# Tuning a minibinder against NinB

The target was the NinB protein from Chitinophagaceae, or possibly one domain of it: MSERVVHIENGKIANPAAIRKQFNELRDGMYLVKVSPRKVRSLSQNAYYWAVVCGMVRDGLRDAGYDDVLTDEDAHEVMKHLFLKKDIVNKKTDESIPSTRSTTELTTFEFSNYIEQIITWAAQYLNIVIPYPNEY

The starting design was a 72-residue minibinder: MNYDGWSPEQKEEEIKRLIFILMDIVPIEIGLHKQIKKAAKDGDKKKKRKALKRYFKSEKKRKKVQEMMKKV

The two are predicted to dock like this:
Amino acid sequence: MSERVVHIENGKIANPAAIRKQFNELRDGMYLVKVSPRKVRSLSQNAYYWAVVCGMVRDGLRDAGYDDVLTDEDAHEVMKHLFLKKDIVNKKTDESIPSTRSTTELTTFEFSNYIEQIITWAAQYLNIVIPYPNEY
Amino acid sequence: MNYDGWSPEQKEEEIKRLIFILMDIVPIEIGLHKQIKKAAKDGDKKKKRKALKRYFKSEKKRKKVQEMMKKV
Repeated sequence: MSERVVHIENGKIANPAAIRKQFNELRDGMYLVKVSPRKVRSLSQNAYYWAVVCGMVRDGLRDAGYDDVLTDEDAHEVMKHLFLKKDIVNKKTDESIPSTRSTTELTTFEFSNYIEQIITWAAQYLNIVIPYPNEY
Repeated sequence: MNYDGWSPEQKEEEIKRLIFILMDIVPIEIGLHKQIKKAAKDGDKKKKRKALKRYFKSEKKRKKVQEMMKKV
């Protein structure tokens, strides 16, 4: 069965026509509709991240002399390590265990914050200006 | 470290030096993180503890470099 994305903004469905169209394409019958919070980043954020952010960071790191950063995926791994680490603290022992989150697990808000950290860091330390998503 | 009195050119070179050090550390930490995850999955407490010690030592160095970069 297909999944249907519903956008809720300001307490309202932001894409009601698209939702209606998807329901109208169903065969006659009875259906169970389940609604779960979607916590994954949007497809447009993902395209921007790979097409713009990773490529420009790769080039900026290579311009600074880091030849081991060859691909967009290499830059992606570096940025995740710098900005998406999460330590899980065992309260009984106060021991922290390193954990790196997958970008596919991020909410739209978390992914935007992650990208903002990269843009700021790249401007400050790589001397590159990564355009924001609404500017590319 | 105190960067007062450094020229813009000296500060730019120091940033390049610190980023170079940072980029030497990051692949090591990524490798150690993979070793920690594998040792935990295998139930190998000795390898996990050894890799954690190396990871935290490397993390201390990385955080020091990052703090120095903020000062430049």

The site on NinB had two parts. One was mostly helical and included Leu61, Glu77, Val78, His81, Leu82, Trp121, Tyr125 and Leu126, along with Tyr66 on a loop. The other was made of strands carrying Lys85, Asp87, Ile88 and the stretch from Glu95 to Ser99.

Nothing was measured at the bench; all structures and effects on binding were model predictions.

## Positions along the binder's two helices

The first mutant carried E29N in helix 1. The starting design had no reliable placement on NinB, so its Glu29 had no assignable partners. The calculations indicated that the swap disfavored complex formation. The mutant could not be placed reliably either, leaving no contacts to explain the result.

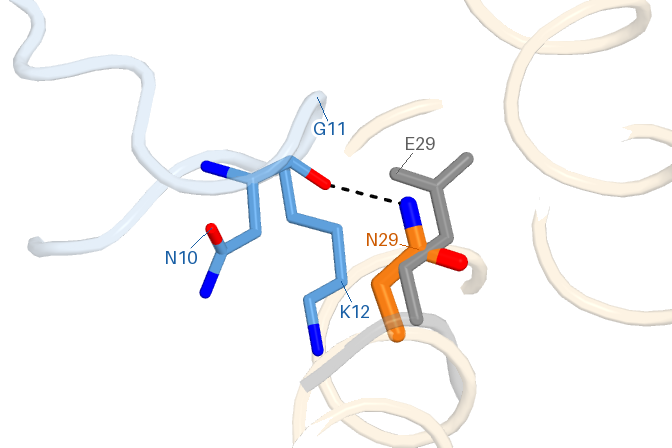
E29N near target Asn10, Gly11 and Lys12, with the old binder overlaid on the new pose (old side chain gray, new one orange, target residues blue). Here and below, any dashes link polar atoms that lie close in one sampled model; a bond that most other predictions lack is treated as absent in the text.

F20E replaced an aromatic residue of helix 1, whose partners were likewise unknown. For binding NinB, it presumably made the binder inferior to the start. The binding mode stayed unresolved, though trading a hydrophobic ring for a charge may have removed a useful packing surface.

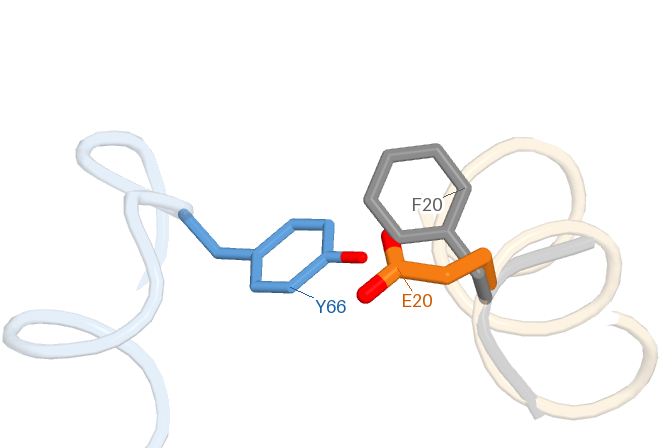
F20E beside target Tyr66, with the old binder overlaid on the new pose.

K37H/F56V changed one residue in each helix, neither with assignable contacts. The predicted call was enhanced binding, and this became the best design so far. The binder now took a well-defined position, with its His37 resting against target Ile97 and hydrogen bonding to the backbone of Pro98. Binder Val56 found no consistent partner. The histidine may have anchored the binder to the strand, but removing the phenylalanine could also have helped.

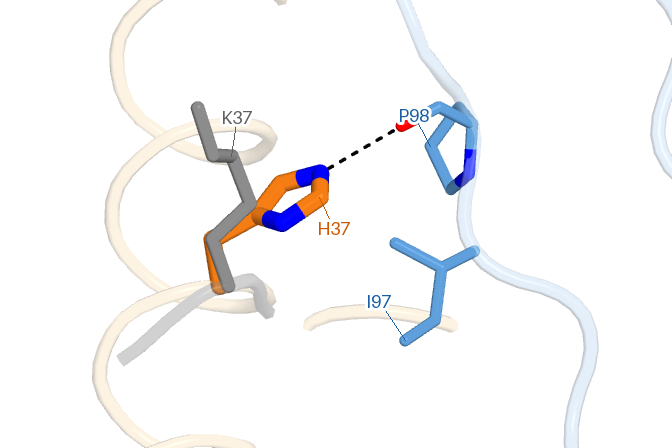
K37H beside target Ile97 and Pro98.

## Helix 1 against the target's helical face

M23E altered a binder methionine that nestled against target Leu61, Tyr66 and Val78, with a backbone hydrogen bond to Tyr66. The mutant was predicted to associate far less readily than the best design so far. It lost its defined placement, probably because burying a carboxylate in a hydrophobic patch means stripping away its water with little in return.

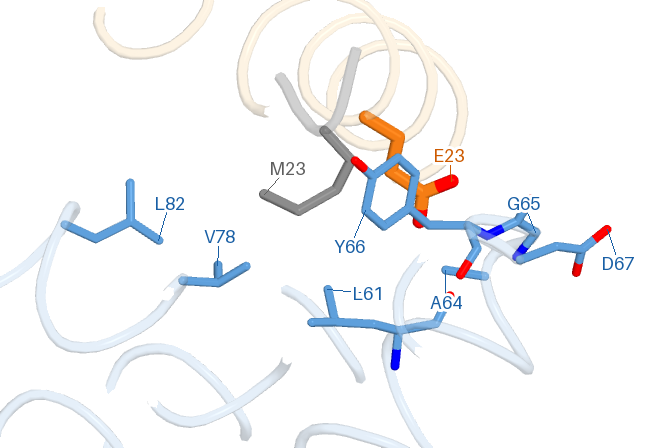
M23E overlaid on the earlier pose, among target Leu61, Tyr66, Val78 and Leu82.

E29K reversed the charge of binder Glu29, which lay against target His81 and hydrogen bonded to it. The model suggested much poorer binding. No dependable arrangement emerged. Lysine cannot accept a hydrogen bond as glutamate does, and nearby target Lys85 may also have repelled it.

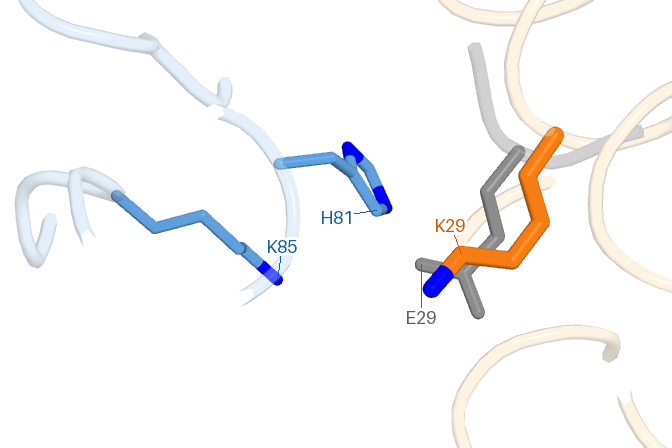
E29K overlaid on the earlier pose, near target His81 and Lys85.

E12D shortened binder Glu12, which only grazed target Asn127. With this swap, the complex was expected to form less readily. The binder's position became uncertain, which so faint a contact did not explain. Aspartate's weaker preference for helices was one possible cause.

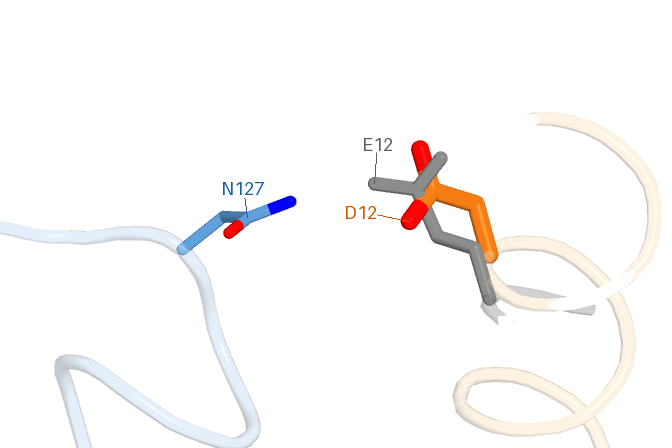
E12D beside target Asn127.

## The target's strands

K48G removed a helix 2 side chain that formed a salt bridge with target Glu95 and leaned on Ile97. By calculation, the swap disfavored complex formation. The mutant had no clear binding mode. Lost contacts may have contributed, as may glycine's tendency to loosen a helix.

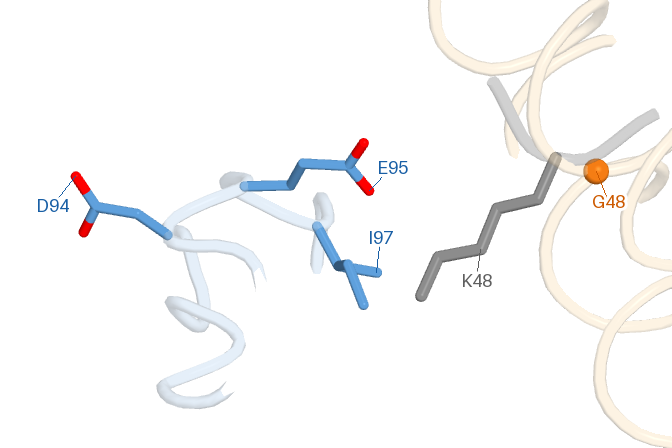
K48G near target Asp94, Glu95 and Ile97.

V56R changed the helix 2 valine that had no lasting contact with NinB. It presumably made the binder superior to the best design so far, and it was carried forward along with His37. Binder Arg56 formed a salt bridge with target Asp87 and hydrogen bonded to both the side chain and backbone of Ser96. Arginine's reach and its charged, hydrogen-donating tip likely suited this polar spot. Packing on target Ile97 passed from binder His37 and Lys48 to Leu52, and binder His33 lost a hydrogen bond to the backbone of target Pro98.

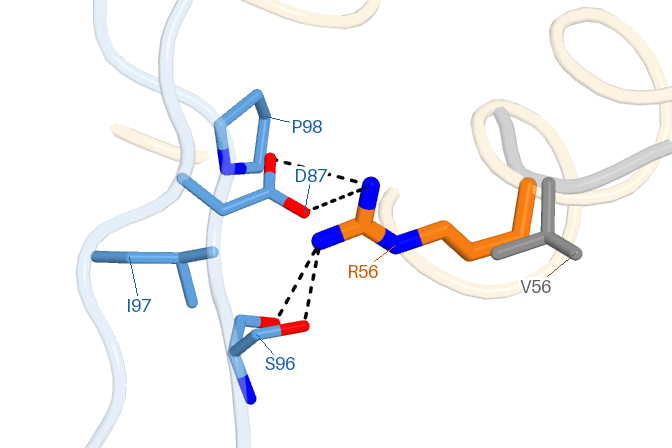
V56R with target Asp87, Ser96, Ile97 and Pro98.

H37W/R56D replaced both the histidine bonded to the backbone of target Pro98 and the arginine engaging Asp87 and Ser96. The prediction was sharply reduced binding. The binder no longer settled into a clear position. Its Asp56 would plausibly have repelled target Asp87, and tryptophan may have been too bulky to keep the histidine's bond, but the two effects could not be separated.

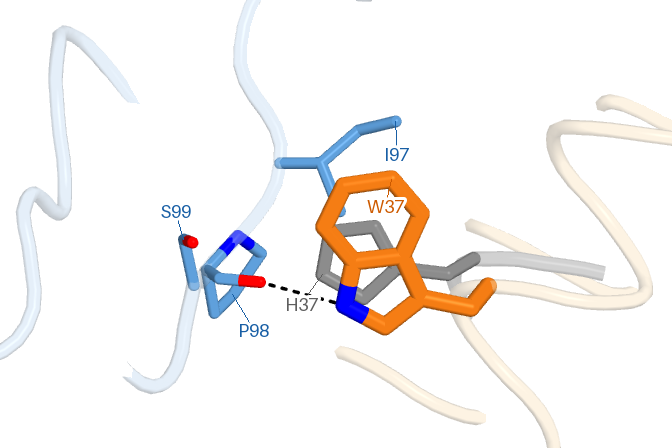
H37W near target Ile97, Pro98 and Ser99.

## Around target Tyr66 and His81

F20Y/I30S changed two helix 1 residues. Phe20 lay against target Tyr66 and made a backbone hydrogen bond to it, while Ile30 packed against target Glu77 and His81. The mutant was modelled as associating less readily than the best design so far. Binder Tyr20 kept the packing without the hydrogen bond, and Ser30 only brushed target His81. Binder Tyr55 also came off His81, although Met69 gained contact with target Trp121. The lost bond and serine's smaller surface were both plausible causes.

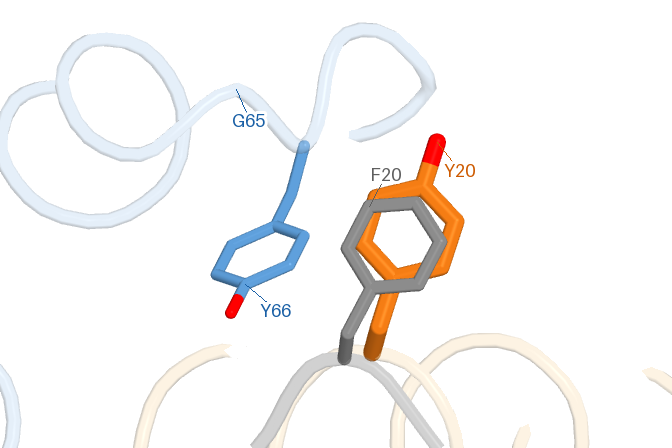
F20Y beside target Gly65 and Tyr66.

M23I put another hydrophobic residue where the binder's methionine met target Leu61, Tyr66 and Val78. The computed result pointed to much poorer binding. No trustworthy placement remained. Together with M23E, this suggested that the patch needed both nonpolar character and methionine's long, flexible shape, which the shorter, branched isoleucine could not copy.

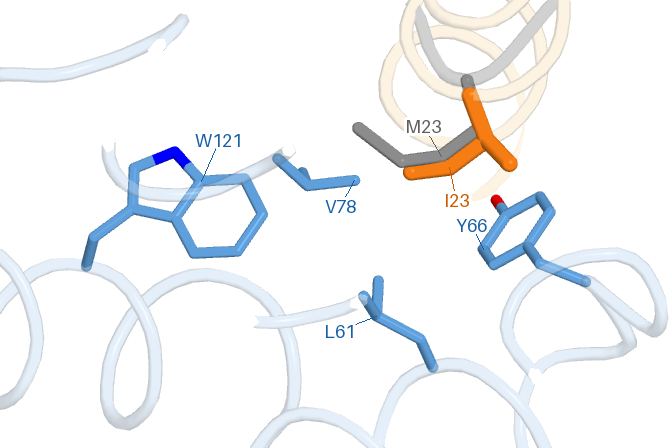
M23I overlaid on the earlier pose, among target Leu61, Tyr66, Val78 and Trp121.

## From target Glu95 to Pro98

K48H changed binder Lys48, which in this design only skimmed target Glu95. After the swap, the complex was predicted to form about as readily, and lysine was retained. His48 made glancing contact with target Glu95 and Ile97. A salt bridge here therefore seemed dispensable, consistent with the earlier glycine having cost helix stability.

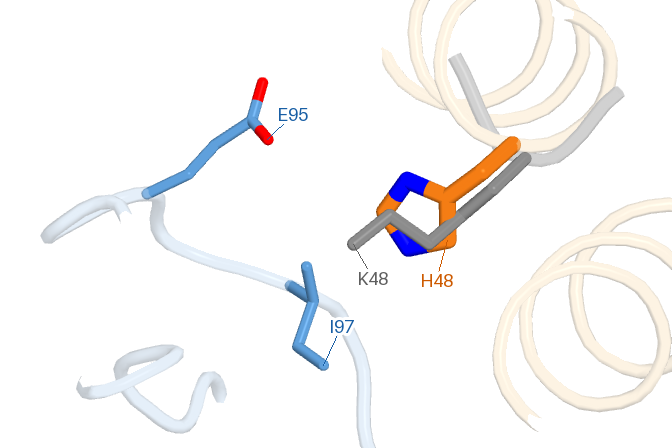
K48H near target Glu95 and Ile97.

H33I replaced a helix 1 histidine that rested on target Pro98. The calculations indicated that it strongly favored complex formation, so Ile33 joined His37 and Arg56 in the best design so far. Isoleucine packed against the same proline. Elsewhere, binder Tyr55 left target His81, and binder Glu59 no longer sat close to the like charge of target Asp87. With its hydrogen bond already gone, His33 may have been a polar group doing a job better suited to a hydrophobic one. Eased repulsion could have helped too, though the contacts alone did not explain the size of the gain.

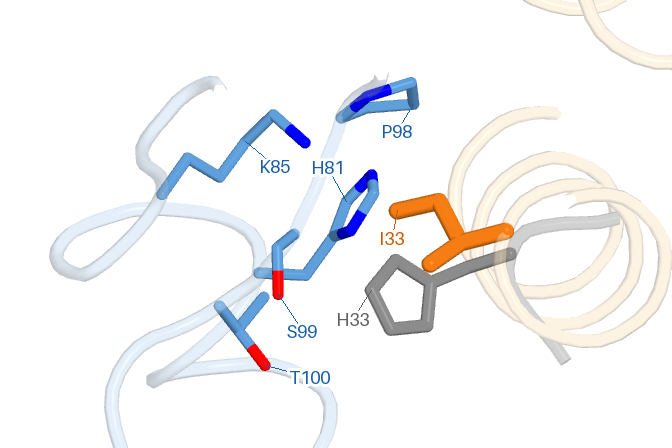
H33I among target His81, Lys85, Pro98, Ser99 and Thr100.

## Target His81 and the flanking contacts

F20Y/E29H altered the binder's packing and hydrogen bonding at two places, Phe20 with target Tyr66 and Glu29 with target His81. The pair presumably left the binder far inferior to the best design so far. Its position on NinB became uncertain. Histidine may have been a poor substitute for the carboxylate, in line with E29N and E29K, but F20Y was never tried alone and its share remained unknown.

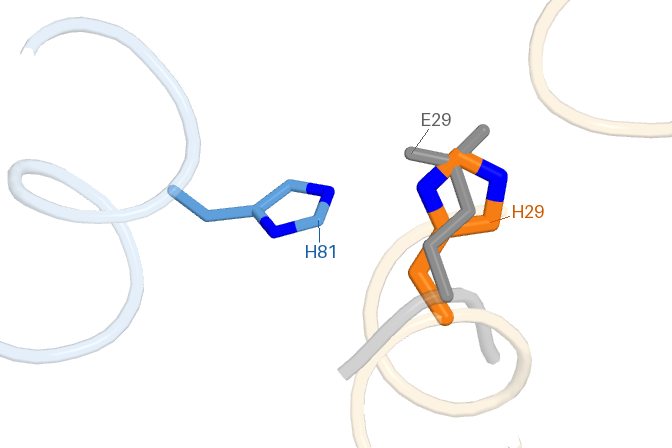
E29H overlaid on the earlier pose, beside target His81.

I30N/H37N put asparagine in place of binder Ile30, which lay on target Glu77 and His81, and binder His37, which bonded to the backbone of target Pro98. The predicted call was greatly reduced binding. Asn30 hydrogen bonded to target His81, while Asn37 had no stable partner. Binder Tyr55 met target Lys85 and binder Arg62 moved away from it, but binder Glu59 again approached target Asp87. The new bond apparently could not offset the combined loss of packing and the strand contact.

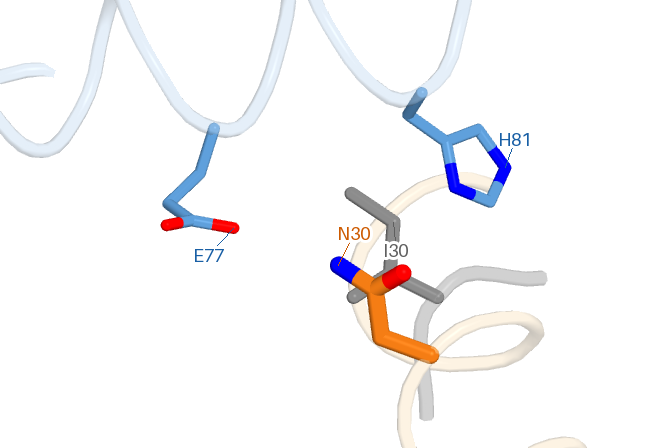
I30N beside target Glu77 and His81.

E29D/K48E shortened the binder glutamate on target His81 and reversed the charge of Lys48, which in this design again formed a salt bridge with target Glu95. The mutant was expected to associate far less readily. Asp29 kept both kinds of contact with His81, whereas Glu48 merely grazed target Ile97. Binder Leu52 came off Ile97, and Arg56 lost its links to target Asp87 and the Ser96 backbone. Repulsion may have pushed helix 2 away from the acidic strands, although a cost from E29D could not be excluded.

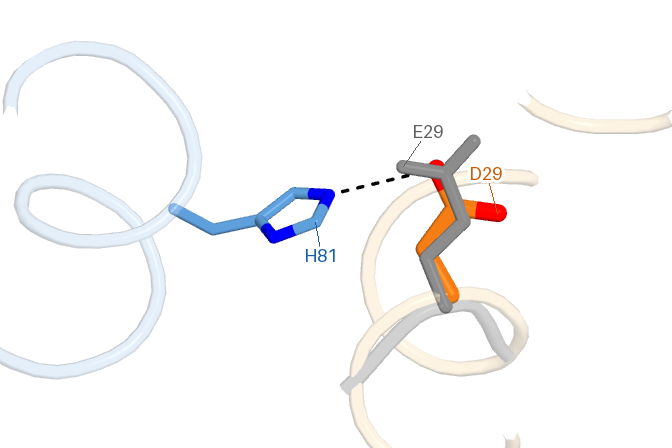
E29D beside target His81.

## The target's aromatic patch

K16R/M69L changed binder Lys16, which lightly touched target Tyr66, and Met69 near the end of helix 2, which lay across target Trp121 and Tyr125. Modelling suggested poorer binding than with the best design so far. Arg16 remained marginal, and Leu69 reached only Tyr125. The shorter leucine's loss of Trp121 was a likely cause, though neither swap was isolated.

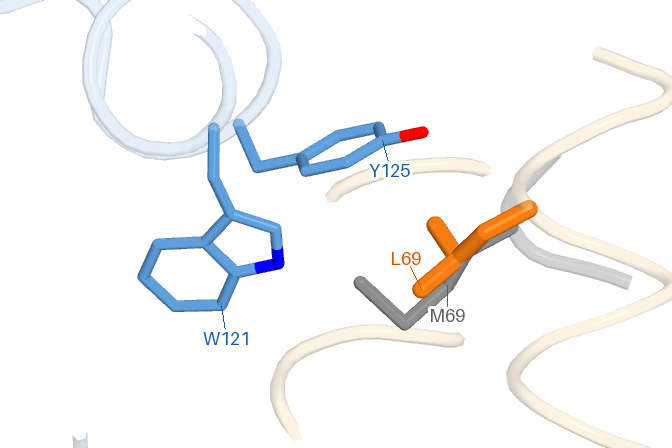
M69L beside target Trp121 and Tyr125.

## The whole interface

The best design overall carried H33I/K37H/F56R relative to the start. It had a well-defined modelled interface and was predicted to bind far better than the starting design.

Its sequence was: MNYDGWSPEQKEEEIKRLIFILMDIVPIEIGLIKQIHKAAKDGDKKKKRKALKRYRKSEKKRKKVQEMMKKV

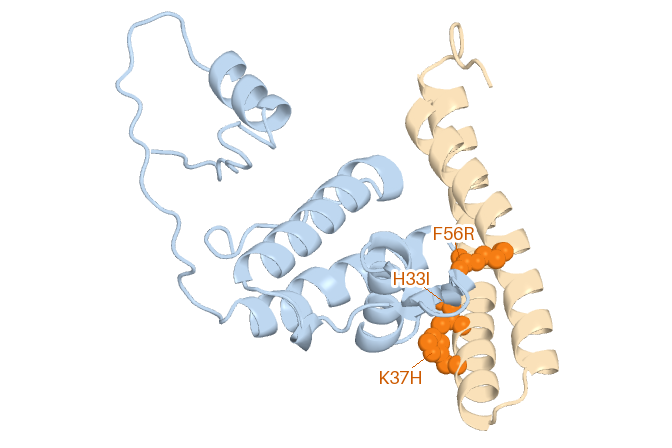
The final complex, with NinB in pale blue, the binder in pale orange and the side chains that differ from the start as orange spheres.

On NinB's helical face, the predictions favored a closely fitted hydrophobic surface. Binder Met23 supplied a long, flexible side chain for target Leu61, Tyr66 and Val78, with binder Phe20 also on Tyr66 and Met69 across Trp121 and Tyr125. Binder Ile15, Ile19, Leu22 and Val26 completed that surface but were never varied. At target His81, the favored partners were a hydrogen-bonding glutamate at position 29 and a nonpolar isoleucine at 30.

Along the strands, the predictions favored a hydrophobic residue at binder position 33 against target Pro98, a histidine at 37 for that proline's backbone, and a long, positive side chain at 56 for target Asp87 and Ser96. Position 48 accepted lysine or histidine.

The predictions argued against glutamate or isoleucine at binder position 23, lysine or asparagine at 29, glutamate at 20, and poorer helix formers at 12 and 48. On the less direct evidence of paired swaps, they also disfavored small polar residues at 30 and acids at 48 or 56, where the binder faced the target's own negative charges.